An antibody Fv against an actinomycete ketosteroid isomerase-related protein

This site on a ketosteroid isomerase-related protein from Actinomycetes mixes nonpolar helical surfaces with a glycine-rich loop and scattered charges. An antibody must cover the greasy patches while finding partners for the backbone and charged groups beside them. All structures and binding outcomes here are model predictions, and none has been tested in an assay.

Target: MRTPEETVRAVAAGVCRLMRGGLTDAEETAQLDALAACYAEETDVCHPFDPVGGTPLRSRAALREHFGAGGRPAGVERYDVVDDRVHLTPDPEVVVFEFRYAGVIDGRAFTLPCIFVVRVRDGEIVESRDYVDHLAGARAFGRLPALAAALTAAQPT

Starting Fv: VH: QVQLQESGPGLVKPSETLSLTCTVSGGSISIGNVYWGWIRQPPGKGLEWIGSIDYSGNTKYNPSLKSRVTISVDTSKNQFSLKMNSMTAADTAVYYCARDSRLPPEDPYSSSTYAFDYWGQGTLVTVSS VL: QSALTQPPSVSGAPGQRVAISCTGSSAPIFLQPPYHWYQQLPRTAPKLLIYGDSNRPSGVPDRFSGSQSGTSASLVITGLQPEDEADYFCQSKGGFRGRIVFGTGTKVTVL

Predicted structure:
């Protein structure tokens, strides 16, 4: 049975594996299955810093779809977890995972700070709040114009 | 000037295998940051990606077609090929080969991306008894 | 497999502005792949018109422009000309598996 620390580290490592590329279709499928397996069948994952109001993910199947929907920039040269720390809390199920993604895209270095506040039960994530620096992500992935357009277009009618 | 030309039979009987070849001229098929793709278009309908291959033989396939599609590359002939098994009338279409190239952005806030910048003329394949 | 949704047709008089929408995935903005646009003149192969949401290849007139705003991409033609009468397809790339998905296509008619 994975510890809470092992579980949260497996999620970040799996994301890096997908972002580095070079996988066959079968290997990609297996990695997505392994990422989804880090989460309980019923779970509650949200991204509180999503600037356009992300939708909570309530099942392992939704997490698999979420990880599979993401795009890999064409120019990824390196994609790693750095400066990672797992902070224990008085609740043995709850950990705070502080880390950064870091790497090189199109010859330019980037960092993407993250803090995940995660409840792990029996080696599976049952609740997570993923605080991601979406602006740093948009800069790193060359998506700042798309983000700006989305923010200006999000006015209700 | 890179040019692509499809070749192969225009008529295929039901249940038989389609075999098409794309010949690349005006440039080498053995180039990095490029995928060589097959796309089809049923008459009067939209475009459907079949699959792609790089010069090293790494393939990607449309999941809906993967079970009956094989794409291969022959660098010595500057060609890549499509085989599609178990053809039916629903497979009648114009078949295109195309080059999926990594293109640079025009602005400093965007990243490079792959897009189909060169297309063959297309070849109509009819599936009929 | 989901296709990207486009209106089946749009029309305009010469000199007018037309816009074509392309609606697709719900991935977070910074993880969404960019959109590309292809022009297909009658009985010809598609031609790359816009790549990476807004970039124009050499030789494409500046009256063609593109943008993306989350789950929706747009192609705009200003100063519409008779030679712009064609089918237009958006294209995106889904997931880490590199699945290529085309839009349903839009016929532009010049009145």
């Amino acid at each position: 049975m994975r510890t809470p620390e092992e579980t949260v580290r497996a999620v970040a490592a799996g994301v890096c594996r997908l972002m580095r590329g070079g996988l066959t279709d079968a290997e990609e499928t297996a990695q997505l299955d392994a990422l989804a397996a880090c989460y309980a069948e019923e779970t509650d994952v949200c991204h509180p810093f999503d600037p356009v109001g992300g939708t909570p993910l309530r099942s392992r199947a939704a997490l698999r779809e979420h990880f599979g929907a993401g795009g890999r920039p064409a120019g990824v040269e390196r994609y790693d977890v750095v400066d990672d720390r797992v902070h224990l809390t008085p609740d043995p199920e709850v950990v705070v995972f502080e880390f950064r993604y870091a790497g090189v895209i199109d010859g330019r270095a980037f960092t993407l700070p993250c803090i995940f506040v995660v409840r792990v039960r029996d080696g599976e994530i049952v609740e997570s709040r993923d605080y991601v620096d979406h602006l740093a992500g948009a800069r790193a992935f060359g998506r700042l114009p798309a983000l700006a357009a989305a923010l200006t277009a999000a006015q209700p009618t | 000037q890179v040019q692509l030309q499809e070749s192969g039979p225009g008529l295929v009987k039901p249940s038989e295998t389609l075999s098409l070849t794309c010949t690349v001229s005006g440039g080498s098929i053995s180039i990095g940051n490029v995928y060589w793709g097959w796309i089809r278009q049923p008459p009067g309908k939209g475009l459907e990606w079949i699959g792609s291959i790089d010069y090293s033989g790494n393939t990607k396939y449309n999941p809906s077609l993967k079970s009956r599609v094989t794409i291969s590359v022959d660098t010595s002939k500057n060609q890549f090929s499509l085989k599609m098994n178990s053809m039916t009338a629903a497979d009648t279409a114009v078949y295109y080969c195309a080059r999926d190239s990594r293109l640079p952005p025009e602005d400093p806030y965007s990243s490079s991306t792959y897009a189909f910048d060169y297309w063959g003329q297309g070849t109509l394949v009819t599936v009929s008894s | 497999q989901s296709a990207l949704t486009q209106p089946p047709s749009v029309s305009g008089a010469p000199g007018q502005r037309v816009a074509i929408s392309c609606t697709g995935s719900s991935a977070p903005i910074f993880l969404q792949p960019p959109y590309h646009w292809y022009q297909q003149l009658p009985r010809t192969a598609p031609k790359l018109l816009i790549y990476g949401d807004s970039n124009r290849p050499s030789g494409v007139p500046d009256r063609f422009s593109g943008s993306q705003s989350g789950t929706s991409a747009s192609l705009v033609i200003t100063g519409l000309q008779p030679e712009d009468e064609a089918d237009y397809f958006c294209q995106s790339k889904g997931g880490f598996r590199g699945r290529i998905v085309f839009g349903t296509g839009t016929k532009v008619t010049v009145l």

Numbering is sequential along each chain, and residues not marked heavy or light belong to the target. Initially, light CDR1 lies against the helices around Phe141, light CDR3 reaches Leu18 and Met19, and heavy CDR3 engages Asp106. Each trial is compared with the working design, the best so far.

The first trial changes light phenylalanine 30 to tryptophan, glutamine 32 to alanine and isoleucine 100 to threonine, and makes no difference in silico. The larger ring leaves the patch around Phe141 for Pro51, Val52, Ala146 and Leu147, apparently an even trade. Light Ala32 keeps the hydrogen bond to Arg143, which needs only its backbone, and light 100 has no lasting contact either way.

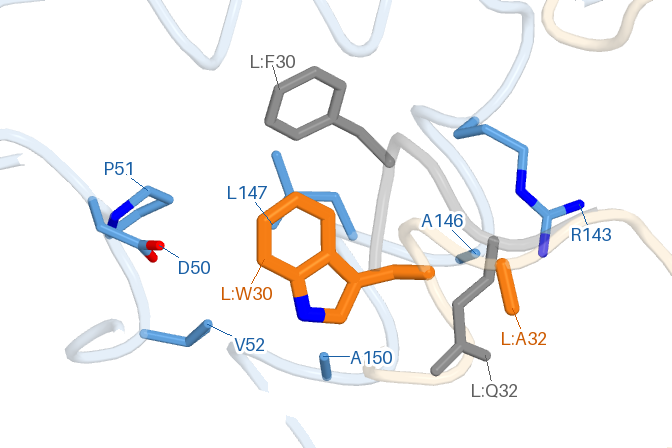
Light phenylalanine 30 to tryptophan and glutamine 32 to alanine near Val52 and Arg143, with the old binder overlaid on the new pose, old side chains gray, new ones orange and target residues blue. In every panel, a dashed line is a polar contact in that particular model; some don't hold up in repeat predictions, and the text doesn't count them.

Light leucine 31 to tyrosine also performs level with the working design. The side chain exchanges Phe141 for Met19 and Gly70, while the main chain stays hydrogen-bonded to Gly71.

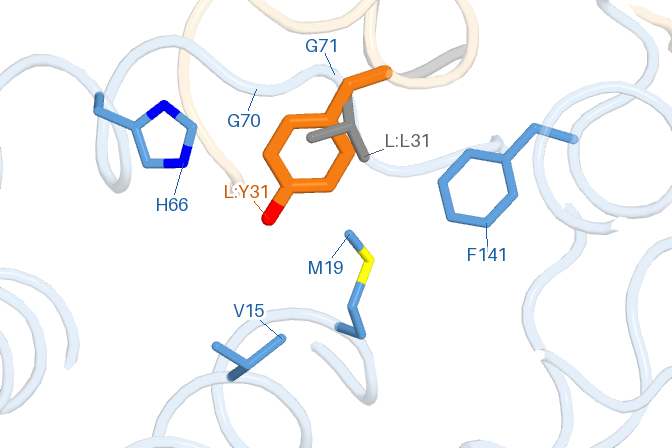
Light leucine 31 to tyrosine, with Met19, Gly70, Gly71 and Phe141.

Heavy tyrosine 114 to phenylalanine leaves the prediction unchanged. Either ring rests on Ala74, so the hydroxyl appears dispensable.

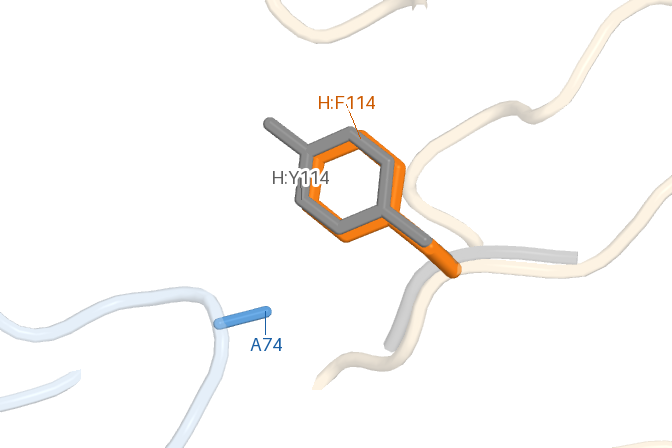
Heavy tyrosine 114 to phenylalanine beside Ala74.

Heavy serine 111 to proline underperforms in silico. A hydrogen bond to the Phe141 backbone gives way to packing against Ile105, Phe141 and Gly142. That packing may not repay the lost bond, or proline's rigid backbone may suit this CDR3 poorly.

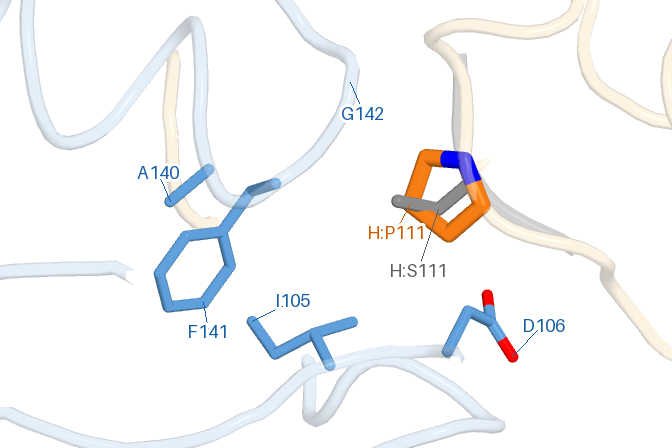
Heavy serine 111 to proline near Ile105, Phe141 and Gly142.

Combining heavy tyrosine 109 to lysine with light leucine 31 to proline and glycine 95 to leucine underperforms badly in silico. The model cannot place the complex reliably, so the new contacts are unknown. Heavy Tyr109 had covered Leu144 and Pro145, light Leu31 had bonded to Gly71 through its backbone, and light Gly95 had grazed Gly68 to Gly70. Charge, a missing amide hydrogen or extra bulk could each be responsible.

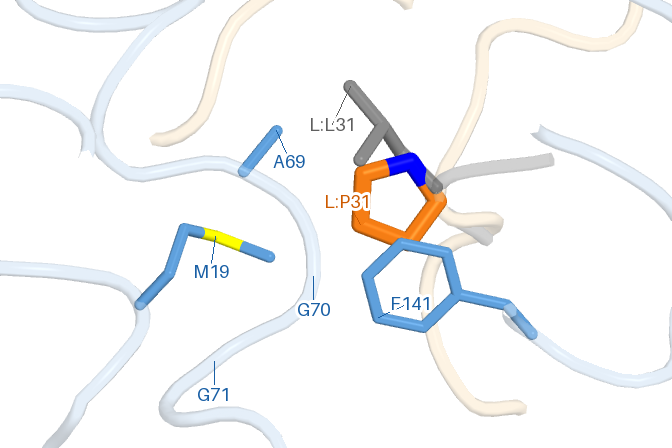
Light leucine 31 to proline, with Gly70, Gly71 and Phe141.

Heavy threonine 113 to phenylalanine, with light phenylalanine 30 to leucine and proline 34 to leucine, also underperforms by a wide margin in silico. Light Leu30 keeps most of its patch but misses Val132, and light Leu31 slips off Phe141. Light Leu34 meets Arg143, while heavy Phe113 finds no stable partner. These modest shifts do not explain so large a drop.

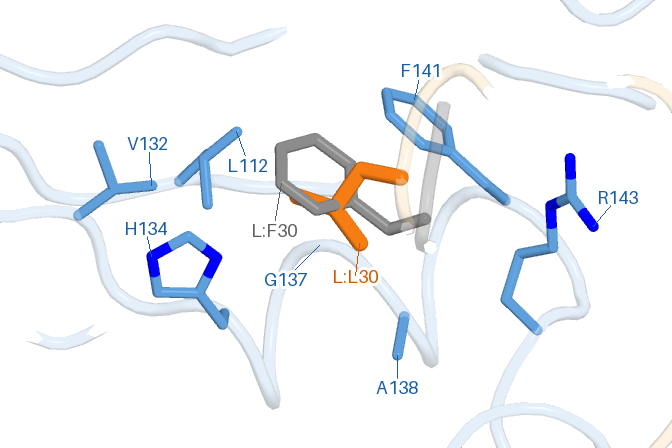
Light phenylalanine 30 to leucine among Val132, His134 and Phe141.

A trial of heavy serine 112 to threonine, light proline 34 to glutamate and light arginine 97 to glycine comes out even. Heavy Thr112 preserves the hydrogen bonding to Asp106, and light Gly97 meets Glu28 through its backbone instead of by packing. Light Glu34 forms a salt bridge with Arg143, but light Gln32 loses its bond to that arginine, perhaps cancelling the gain.

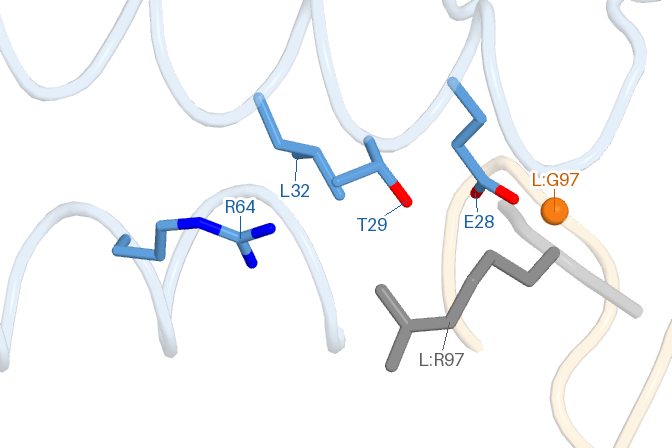
Light arginine 97 to glycine near Glu28 and Leu32.

Heavy lysine 60 to tyrosine and serine 112 to arginine, together with light phenylalanine 96 to tryptophan, produce no net change in silico. Heavy Arg112 gives up the bonds to Asp106, and heavy 60 stays out of contact. Light Trp96 still covers Leu18, Met19 and Gly70 to Arg72, and adds hydrogen bonds to Glu28 and the Phe67 backbone, which may compensate.

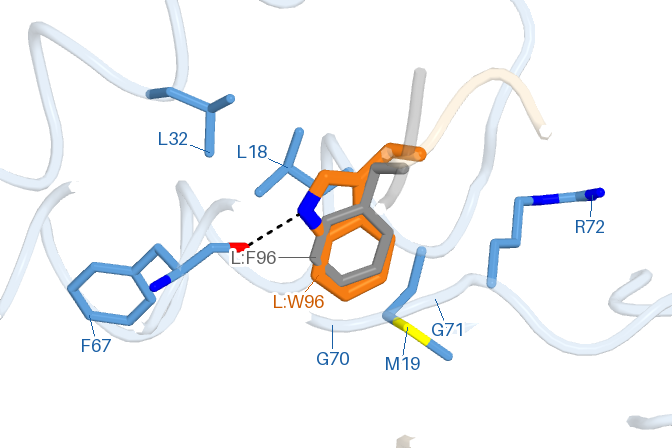
Light phenylalanine 96 to tryptophan, with Leu18, Met19 and Phe67.

Changing heavy threonine 113 to methionine, light glycine 95 to alanine and light phenylalanine 96 to valine matches the working design. The smaller light Val96 leaves Leu18 and Met19 for Glu28 and Leu32, while light Ala95 settles against Gly70 and Gly71 and bonds to the Gly70 backbone. Heavy Met113, like the threonine, only brushes Ala74. A ring at light 96 thus seems replaceable in this combination.

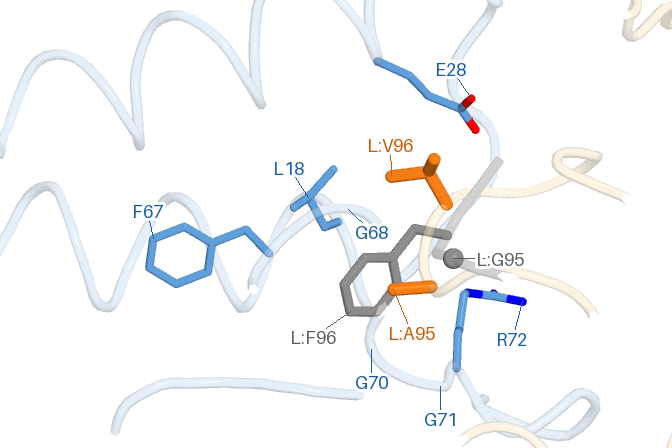
Light phenylalanine 96 to valine and glycine 95 to alanine near Glu28, Gly70 and Gly71.

Heavy threonine 113 to arginine and tyrosine 114 to arginine, plus light phenylalanine 96 to tryptophan, underperform in silico. Neither arginine holds a contact, so the packing on Ala74 from heavy 114 is lost, and light CDR1 lets go of His66 and Ala150. Light Trp96 sits much as it did when tolerated earlier, which casts suspicion on the adjacent positive charges without proving their role.

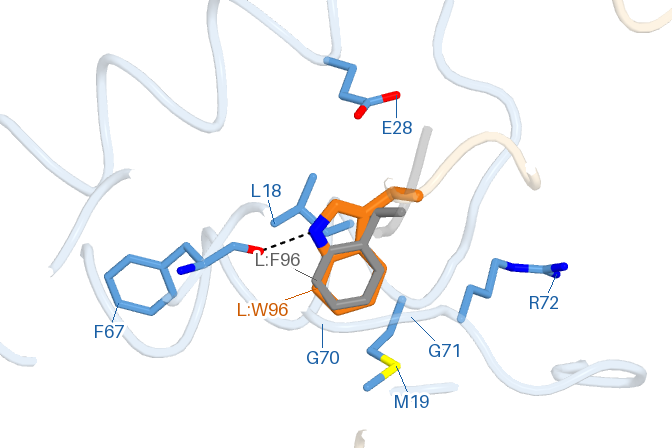
Light phenylalanine 96 to tryptophan, with Met19, Glu28 and Phe67.

Light phenylalanine 30 to histidine is neutral in silico. The imidazole loses Val132 but hydrogen-bonds to His134 and stays against Gly137, Ala138 and Phe141. The patch apparently accepts a polar ring, and reaching Val132 is not essential.

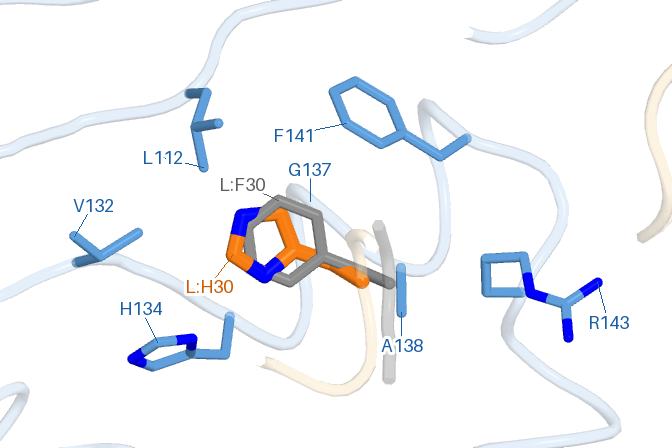
Light phenylalanine 30 to histidine beside His134 and Phe141.

Heavy serine 111 to isoleucine outperforms the working design in silico and is carried forward. The bond to the Phe141 backbone disappears, and the branched side chain packs against Pro73, Ile105, Asp106, Phe141 and Gly142. Proline lost the same bond, so isoleucine probably succeeds by covering more of this largely nonpolar surface without locking the backbone.

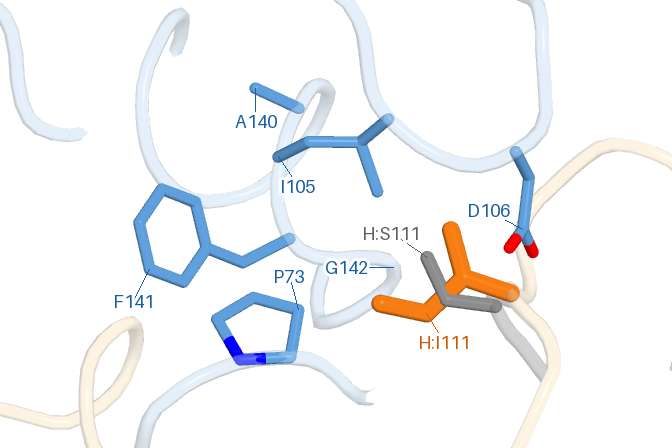
Heavy serine 111 to isoleucine among Pro73, Ile105 and Phe141.

On this background, light phenylalanine 96 to tyrosine brings no change in silico. The ring keeps the same neighbors, its hydroxyl finds no partner, and backbone bonds from light 96 to Gly70 and light Arg97 to Glu28 lapse.

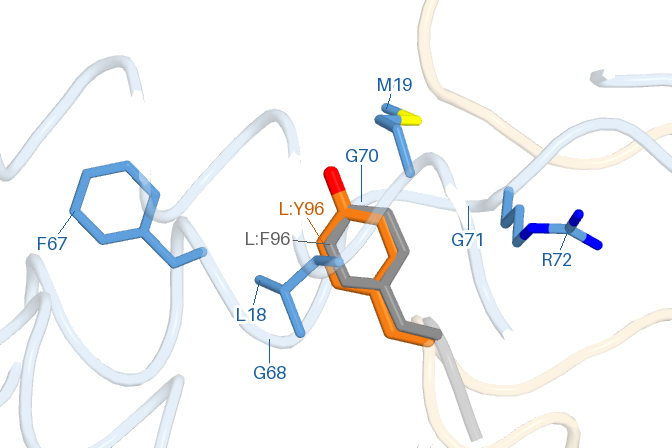
Light phenylalanine 96 to tyrosine near Leu18, Met19 and Gly70.

Light phenylalanine 96 to tyrosine, now joined by light proline 33 to serine and glycine 94 to glutamine, outperforms in silico, and all three mutations are kept. This time light Tyr96 bonds to the Phe67 backbone and reaches Glu28. Light Ile29 gains a backbone bond to Arg143, although heavy Ile111 loses Pro73 and Ile105. Light Ser33 only skims the target and light Gln94 makes no steady contact. Since tyrosine alone was neutral, they may help by reshaping the loops.

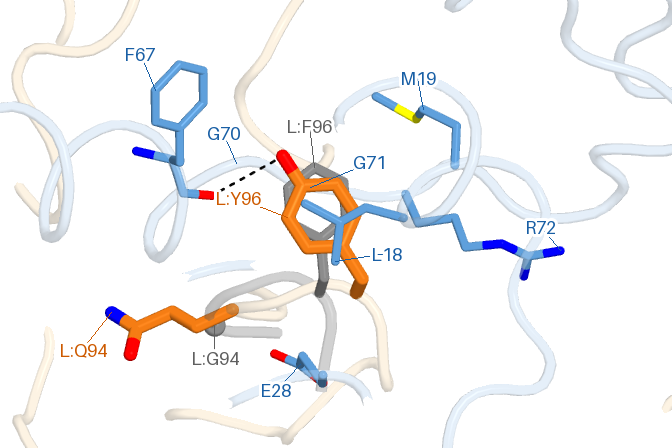
Light phenylalanine 96 to tyrosine and glycine 94 to glutamine, with Glu28, Phe67 and Arg72.

Heavy glutamate 106 to threonine and phenylalanine 116 to leucine, with light leucine 31 to phenylalanine, outperform in silico and enter the working design. Light Phe31 retains the backbone bond to Gly71 and adds packing on His66, Phe67 and Gly70, while neither heavy position holds a target contact. The ring is a plausible contributor, but it is not tested alone, and tyrosine here, packing differently, gave no gain.

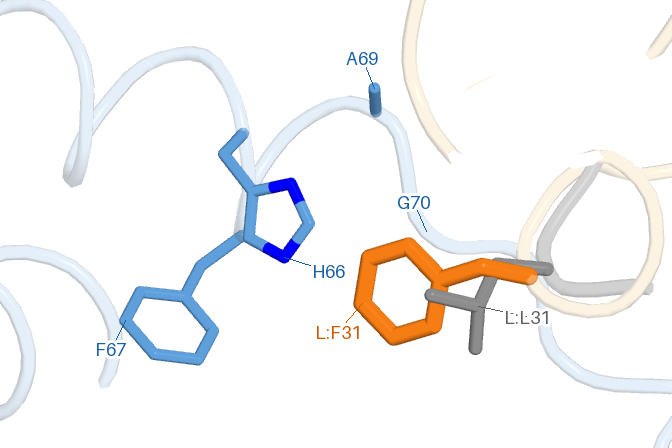
Light leucine 31 to phenylalanine against His66, Phe67 and Gly70.

Heavy arginine 102 to tyrosine and serine 110 to tryptophan, with light tyrosine 96 to lysine, underperform severely in silico. Heavy Tyr102 reduces the salt bridge with Asp106 to a hydrogen bond, and heavy Trp110 adds packing on Pro145 while heavy Tyr109 loses Leu144. Light Lys96 bonds to the Phe67 and Gly70 backbones but leaves Glu28 and puts a charge beside Leu18, Met19 and Arg72. The lost ion pair and the awkward charge are both plausible causes.

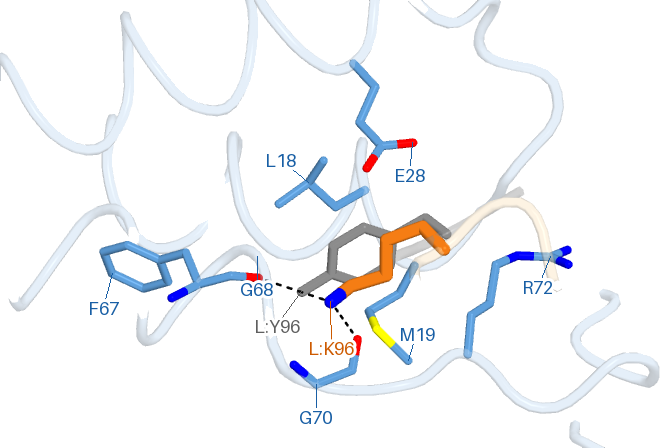
Light tyrosine 96 to lysine near Leu18, Met19 and Arg72.

The best design carries heavy Thr106, Ile111 and Leu116 and light Phe31, Ser33, Gln94 and Tyr96. It far outperforms the start in silico, with a confidently modelled interface.

Best design: VH: QVQLQESGPGLVKPSETLSLTCTVSGGSISIGNVYWGWIRQPPGKGLEWIGSIDYSGNTKYNPSLKSRVTISVDTSKNQFSLKMNSMTAADTAVYYCARDSRLPPTDPYSISTYALDYWGQGTLVTVSS VL: QSALTQPPSVSGAPGQRVAISCTGSSAPIFFQSPYHWYQQLPRTAPKLLIYGDSNRPSGVPDRFSGSQSGTSASLVITGLQPEDEADYFCQSKQGYRGRIVFGTGTKVTVL

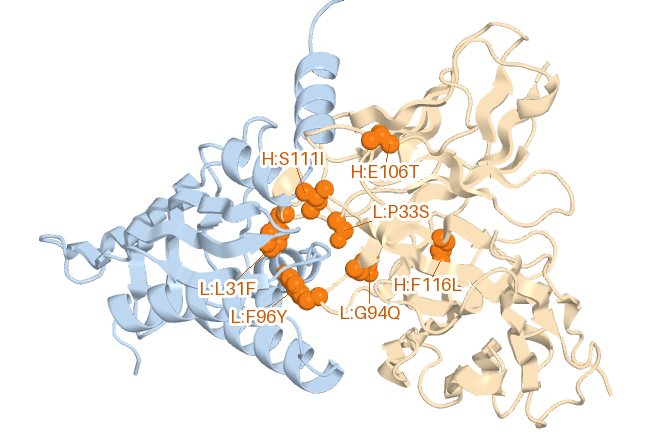
The whole final complex, with the target pale blue, the binder pale orange and side chains that differ from the start as orange spheres.

The predictions favor nonpolar packing framed by backbone hydrogen bonds and salt bridges. The clearest preference is for branched, nonpolar isoleucine at heavy 111, against Phe141 and Gly142. Rings suit light 30 near His134, light 31 against His66 and Phe67, and light 96 over Leu18 and Met19, though each position tolerates alternatives. Heavy 109 and 114 supply further aromatic cover on Pro145 and Ala74. Around these, the best design pairs heavy Arg102 and Ser112 with Asp106, light Asp53 with Arg143, and heavy Lys66 and light Arg97 and Arg99 with the acidic patch at Asp25 and Glu28.

The predictions disfavor proline at heavy 111. On weaker evidence, from combined mutations only, they also argue against proline at light 31, losing heavy Arg102, and positive charges in place of the rings at heavy 109, heavy 114 or light 96.